# Substitutions in a minibinder against an alpha-isopropylmalate synthase regulatory domain-containing protein

The target is an alpha-isopropylmalate synthase regulatory domain-containing protein from Thiotrichales.

Target sequence: MVFVEKDQVLFREMPNPSQTKEALEDLFGANYNDDLIAKVQSCIERFLAKGRAIHISDLQDIVQDAMEMIDVTHSDILKVVSFKVTTGQDKIADAEVTVELNGQLYYASNRGVGPVDAIIQALCKACPSEIQYQLTDYKVQIRGQGADAVVYVEMKLIKGSQNSVGKAVSPDIIQASVEAFIDAYNIAHPA

Starting binder sequence: MSESELRFEMYKAGLQAVNRAMNGESASGILEYMRRLSSGNPREQKRYRRVLRIVRRIERRLAAR

Backbone model:
């Protein structure tokens, strides 16, 4: 509907939760969780405060905002600020990383037998070592073809008798590996 | 399909995927649909990867024990 010749008004004033749920069910064809509807309600309220009616085409922005509210990575205690990996023919890989942990910046560098090894070792070094993590599993899958190809990375971090599994997808294997590490770490240390 | 139609369809599917994950249900079919739909479009592929990350974090939180 939003991609036809005219864009229809969906809400002129603040809908109640039942009206919001019905509208999403009619437009998107699913039965939506009440907690998700509450997030969408908050986004609708902020959108209407801008002083104009909500059109069906505005749902893209409203959904994006609701997804931001649901994206638990906003509460992650460990974030990567920057990283650099240097490698080459007949060279030991060298990695540098800056992370933010609980609002504090930490820098480390490390060498590795390859670029993934170097960056993971640097990440481990940069994180304060209350309990030392060990990488026990590292799995890589290439998915898709040509310019659409992505790298899926899964890694398992061990902390004493506990473990966590992190997963990431990126066109860049180093980026995917960093993101998988961050994912595993933050699952093990919930905010 | 126009760029705006593709974007709208991706947001719709993304919301459906997150909804299933929040209910403890598999989103794998919807995620695969989004992966195929985003083919050849870097902006929509980035959107797909973001939804995938959100879904996985929800799934892991539900499975953490």
């Amino acid at each position: 509907m939003v991609f036809v010749e005219k864009d229809q008004v969906l809400f002129r004033e603040m809908p109640n939760p039942s009206q919001t749920k019905e509208a999403l069910e009619d437009l998107f064809g699913a039965n939506y969780n009440d907690d998700l509807i509450a997030k969408v309600q908050s986004c609708i309220e902020r959108f209407l405060a801008k002083g104009r009616a909500i059109h069906i085409s505005d749902l893209q922005d409203i959904v994006q905002d609701a997804m931001e509210m649901i994206d638990v990575t906003h509460s992650d205690i460990l974030k990567v600020v920057s990283f650099k990996v240097t490698t080459g023919q007949d060279k030991i890989a060298d990695a540098e990383v800056t992370v933010e942990l609980n609002g504090q910046l930490y820098y480390a560098s490390n060498r590795g037998v390859g670029p993934v090894d170097a960056i993971i070792q640097a990440l481990c070094k940069a994180c304060p070592s209350e309990i030392q993590y060990q990488l026990t599993d590292y799995k890589v899958q290439i998915r898709g073809q040509g310019a659409d190809a992505v790298v899926y990375v899964e890694m398992k971090l061990i902390k004493g008798s506990q473990n966590s599994v992190g997963k990431a997808v990126s066109p860049d294997i180093i980026q995917a590996s960093v993101e998988a590490f961050i994912d595993a770490y933050n699952i093990a240390h919930p905010a | 399909m126009s760029e705006s139609e593709l974007r709208f369809e991706m947001y719709k599917a993304g919301l459906q995927a997150v909804n299933r994950a929040m209910n403890g249900e598999s989103a794998s079919g919807i995620l695969e649909y989004m992966r195929r739909l985003s083919s050849g479009n870097p902006r929509e592929q980035k959107r797909y990867r973001r939804v995938l990350r959100i879904v996985r974090r929800i799934e892991r939180r539900l499975a953490a024990r």

All structures and outcomes here are computed predictions, and none is a measurement.

## 1. G40K

In the prediction, G40K renders the binder no more or less sticky toward the target. The loop glycine's backbone hydrogen bond to target D148 disappears, as do those from binder S39 and Q45, and lysine finds no steady partner. These bonds appear dispensable. The starting design remains the running best.

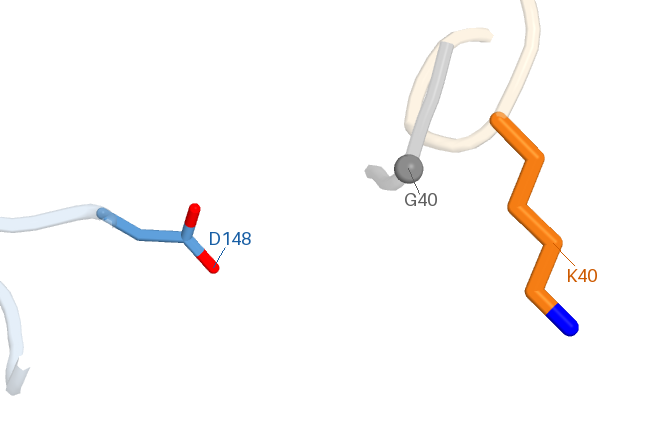
G40K beside target D148, with the old residue gray, the new one orange and the target blue. The close-ups each come from a single predicted structure, whose polar contacts are dashed; only those that persist from model to model count as bonds in the text.

## 2. F8H

What F8H does to predicted binding is leave it about as it is. In helix 1, phenylalanine lies against target V2, F3, F28 and Q60. Histidine keeps F3 and F28 and hydrogen-bonds to the target's L27 backbone, suggesting that another flat ring can serve. F8 is retained.

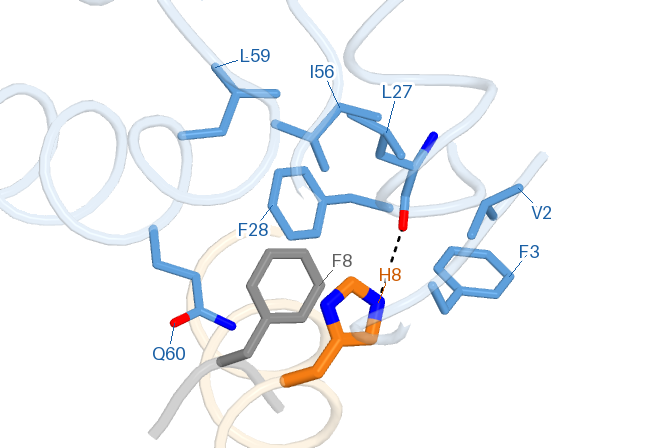
F8H among target V2, F3, L27, F28 and Q60.

## 3. R49T

As modelled, R49T is a gain for binding. The helix 3 arginine touches target V169 and P171, whereas threonine touches only V169. Elsewhere, binder M22 and I54 gain contacts with target I70 and M67, and one salt bridge forms as another breaks. A compact side chain may let the helices settle better. This mutant becomes the running best.

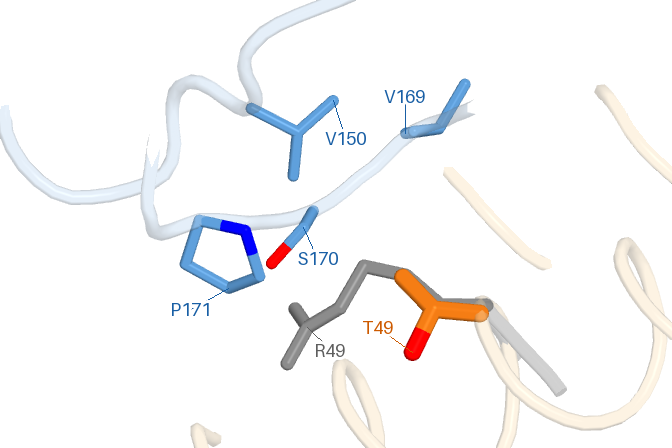
R49T near target V150, V169, S170 and P171.

## 4. F8K and T49E

Together, F8K and T49E are predicted to render the binder far less sticky. Lysine gives up the ring's contacts with target F3 and F28 and only grazes Q60, while glutamate moves from target V169 to P171. Either charge may suit these nonpolar surfaces poorly. Neither is kept.

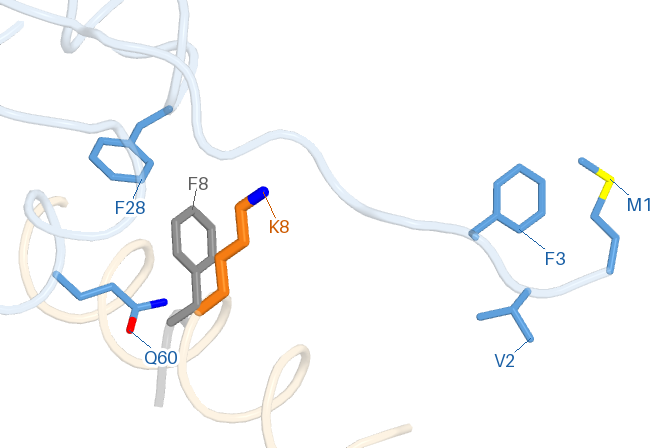
F8K with target V2, F3, F28 and Q60.

## 5. T49Q

What T49Q does to computed binding is weaken it. Glutamine has no lasting partner, both it and binder L52 lose target V169, and the salt bridges of helix 3 rearrange. Threonine, which stays, seems to fit this spot better than longer polar side chains do.

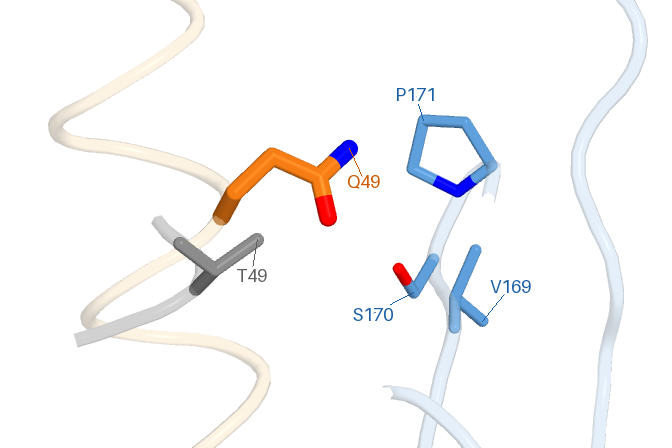
T49Q beside target V169, S170 and P171.

## 6. N19K and N41H

As modelled, N19K with N41H is a large loss for binding, and the mutant cannot be placed reliably on the target. In the running best, N19 of helix 1 hydrogen-bonds to the backbone of target N31 and N33 and rests against Y32 and L36, while loop residue N41 merely brushes target D148. Losing the N19 amide is the likelier cause, though it is not tested alone. Both asparagines stay.

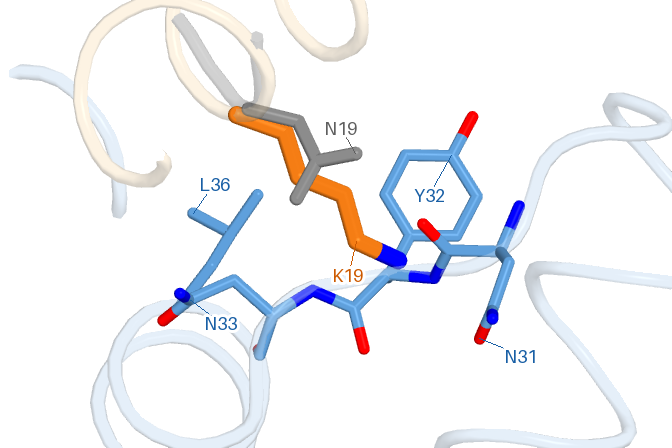
N19K laid onto the earlier design's pose, with target N31, Y32, N33 and L36.

## 7. Y11I and V18I

In the prediction, Y11I and V18I render the binder stickier toward the target. Both lie in helix 1. Position 11 adds target V63 to its contact with Q60, and position 18 keeps target M67 but loses I70. Binder R7, F8 and R47 gain contacts with target D61, L27 and Q64, respectively. Branched aliphatic side chains may fit this target helix more closely, although the credit cannot be divided. Both enter the running best.

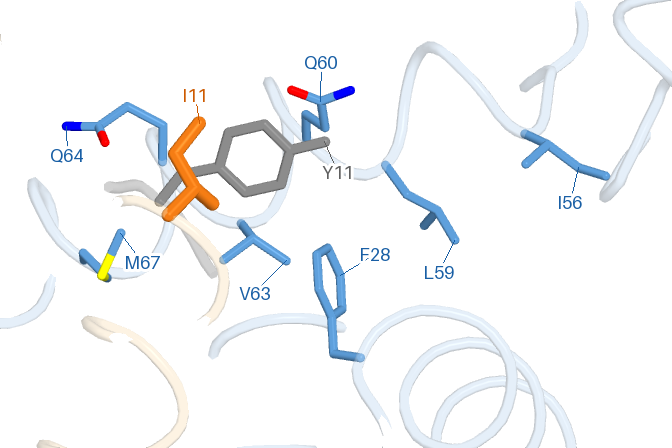
Y11I facing target Q60, V63, Q64 and M67.

## 8. F8I

What F8I does to predicted binding is weaken it. Isoleucine retains target Q60 but loses L27 and F28. Since histidine is tolerated here in an earlier background, the site seems to reward a flat ring more than hydrophobicity alone. F8 stays.

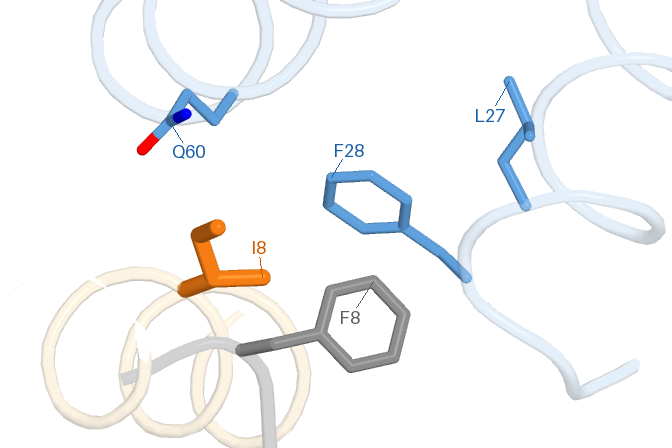
F8I with target L27, F28 and Q60.

## 9. R61L

By computation, R61L is a non-event for binding. Near the end of helix 3, a contact with target N186 gives way to one with H74, so the arginine's charge appears unnecessary. The running best is unchanged.

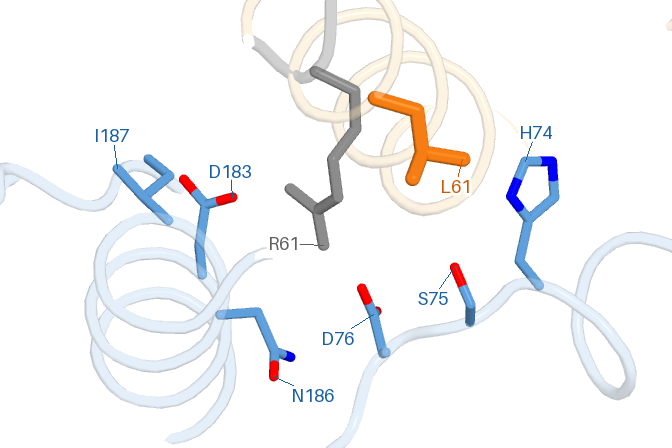
R61L near target H74, D76, D183 and N186.

## 10. Q16N and R56L

Q16N and R56L leave the modelled binder about as sticky as before. In helix 1, the shorter amide hydrogen-bonds to target Y32 instead of the F28 backbone. In helix 3, leucine lies against target A168 and V169, where arginine only skims K167. Binder R50 and R53 lose their salt bridges to target D71, so gains and losses may cancel. Neither substitution is adopted.

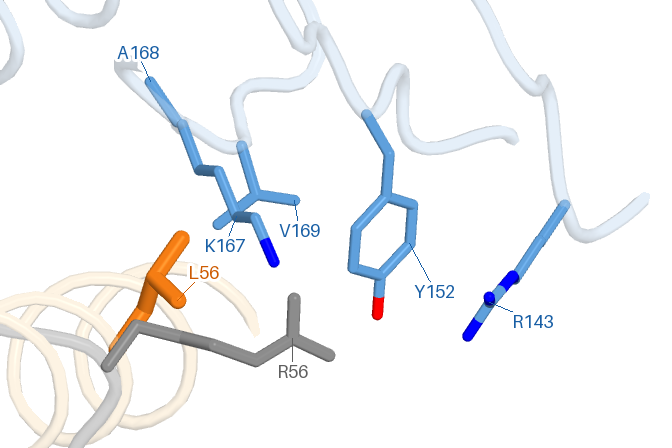
R56L beside target K167, A168 and V169.

## 11. N23Y and R61Q

What N23Y and R61Q do to predicted binding is weaken it greatly. Tyrosine in helix 1 replaces a hydrogen bond to target N33 with packing against Y32 and N33. Glutamine leaves target N186 and scarcely reaches H74 and P190. The binder shifts, and its R50 loses target D71. Because position 61 tolerates leucine, suspicion falls mainly on N23Y. The pair is dropped.

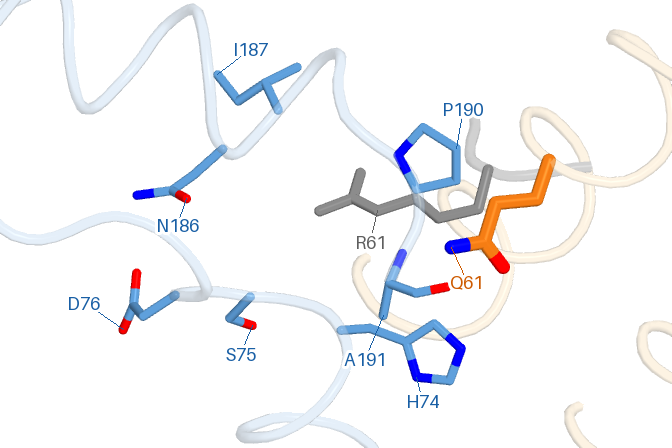
R61Q with target H74, N186, I187 and P190.

## 12. K12L and R60M

As modelled, K12L with R60M is a loss for binding. Each position keeps its target partner, F28 for 12 in helix 1 and I187 for 60 in helix 3. However, binder F8 loses target L27, and binder L15 and Q16 lose target F28. Loosening of this patch may explain the result, but neither substitution is isolated. Neither is kept.

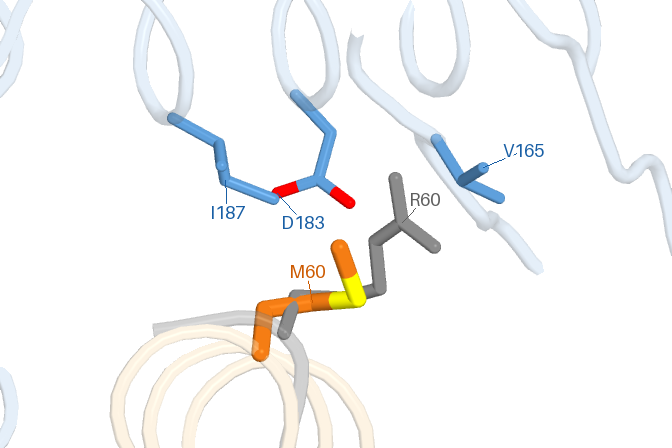
R60M near target V165, D183 and I187.

## 13. K12Q and L15P

K12Q and L15P are predicted to render the binder far less sticky, with no dependable bound arrangement. In the running best, K12 touches target F28, and L15 nestles among target F28, Y32, L36 and V63. Proline lacks both leucine's reach and a backbone amide hydrogen, so it probably empties this site and disrupts helix 1. The share due to K12Q is unknown, and both are discarded.

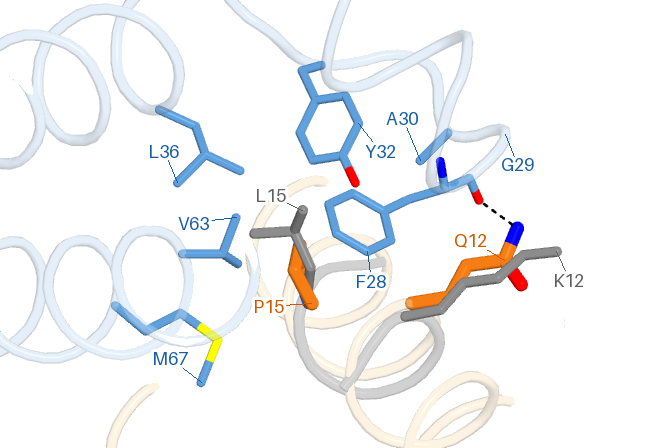
L15P and K12Q with target F28, Y32, L36 and V63.

## 14. L52I and R61Y

What L52I and R61Y do to computed binding is weaken it. In helix 3, isoleucine still touches target V169, and tyrosine trades target N186 for H74, just as the tolerated leucine does. The contacts do not explain the loss. The running best stands.

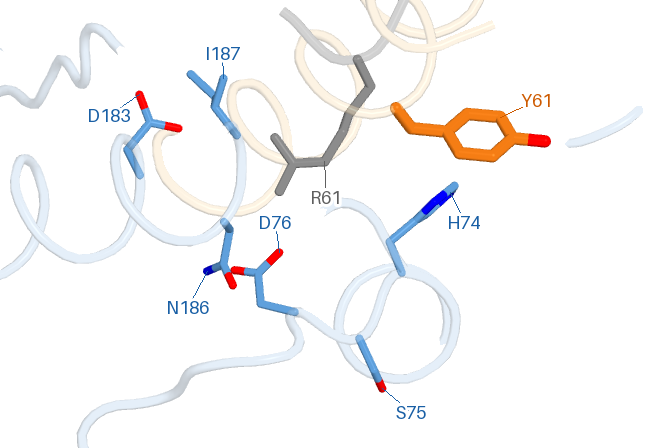
R61Y beside target H74, D76, D183 and N186.

## 15. N23F

By prediction, N23F is a large loss for binding. Like tyrosine, phenylalanine rests on target Y32 and N33 and forfeits the hydrogen bond to N33. Binder R50 and I54 also lose target D71 and M67, respectively. This single substitution suggests that a bulky ring cannot stand in for the small polar amide. N23 stays.

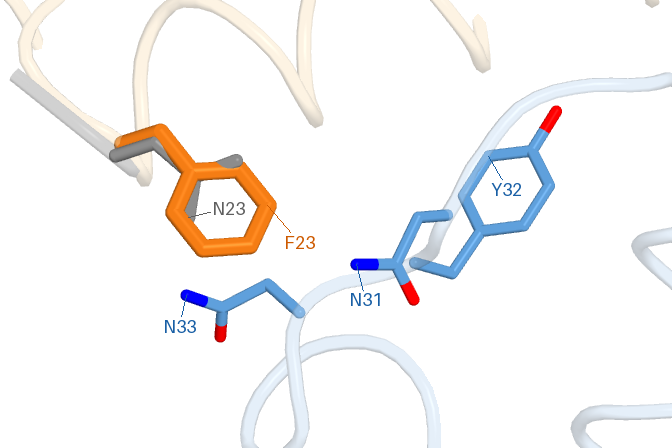
N23F against target N31, Y32 and N33.

## 16. R7E and F8E

R7E and F8E render the modelled binder far less sticky. Position 7 in helix 1 loses its hydrogen bond to target Q60 and its salt bridge to D61, while position 8 loses target L27 and F28. Repulsion from D61 and removal of the ring could both contribute. Neither is carried forward.

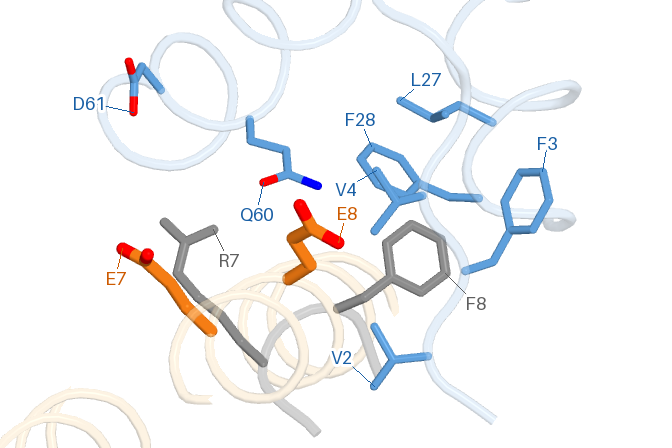
F8E and R7E near target L27, F28, Q60 and D61.

## 17. S4A and I11Y

What S4A and I11Y do to predicted binding is weaken it sharply. Position 4, early in helix 1, hardly meets the target in either form. The restored tyrosine adds contacts with target M67 and Q64, including a hydrogen bond, yet binder F8, R50 and I54 lose packing against target L27, D71 and M67, respectively. Its bulk may hold other residues away, though an effect of S4A cannot be excluded. Both are dropped.

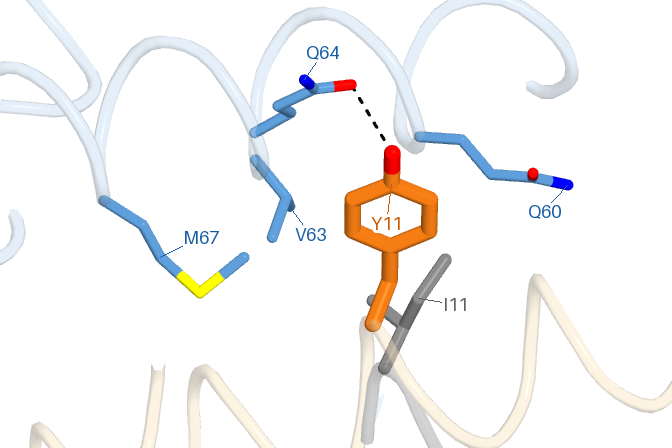
I11Y among target Q60, V63, Q64 and M67.

## 18. G40K

As modelled on the present running best, G40K is again a non-event for binding. Lysine now leans against target D148 in place of glycine's backbone hydrogen bond, but forms no salt bridge. The loop position seems permissive, and G40 stays.

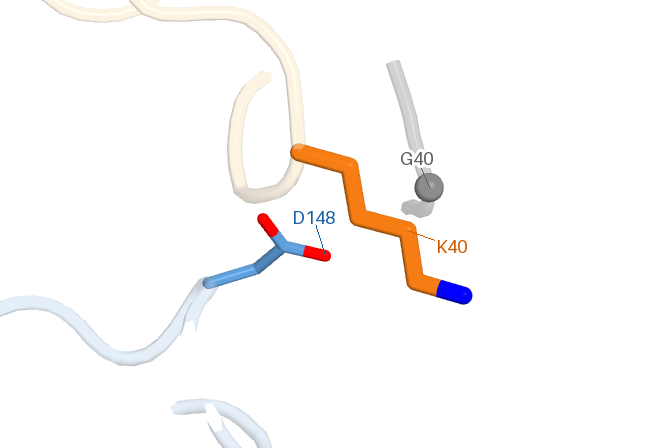
G40K next to target D148.

## What the predictions favor

The overall best design carries Y11I, V18I and R49T. It is predicted to bind far better than the starting design, and its interface is modelled with confidence.

Final binder sequence: MSESELRFEMIKAGLQAINRAMNGESASGILEYMRRLSSGNPREQKRYTRVLRIVRRIERRLAAR

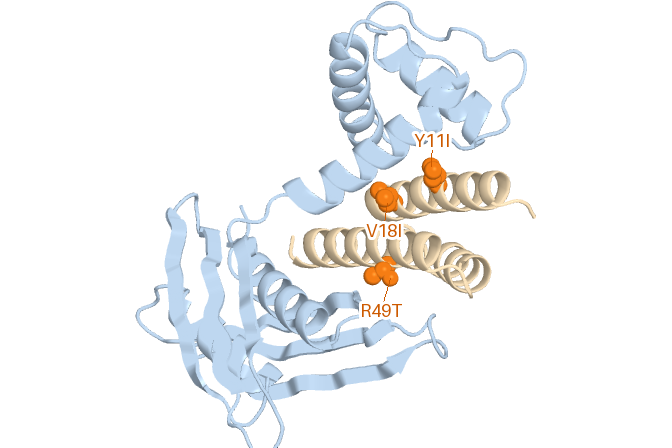
The final complex, with the target pale blue, the binder pale orange and the side chains that differ from the start as orange spheres.

The predictions favor a closely fitted nonpolar face on binder helix 1. It has a flat ring at 8 against target L27 and F28, leucine at 15 among target F28, Y32, L36 and V63, and isoleucines at 11 and 18, favored as a pair, against target V63 and M67. Polar binder residues flank this face: R7 pairs with target D61, and the small amides N19 and N23 hydrogen-bond to the target's N31–N33 loop.

On helix 3, compact threonine is favored at 49. Binder R50, R53 and R57 pair with target D71, although some of these bridges can be lost without a net predicted cost. Binder position 40 accepts lysine, and 61 accepts leucine.

The predictions argue against isoleucine at 8, aromatic rings at 23 and long polar side chains at 49. Less directly, paired substitutions warn against charge at 8, an acid at 7, tyrosine at 11, proline at 15 and lysine at 19.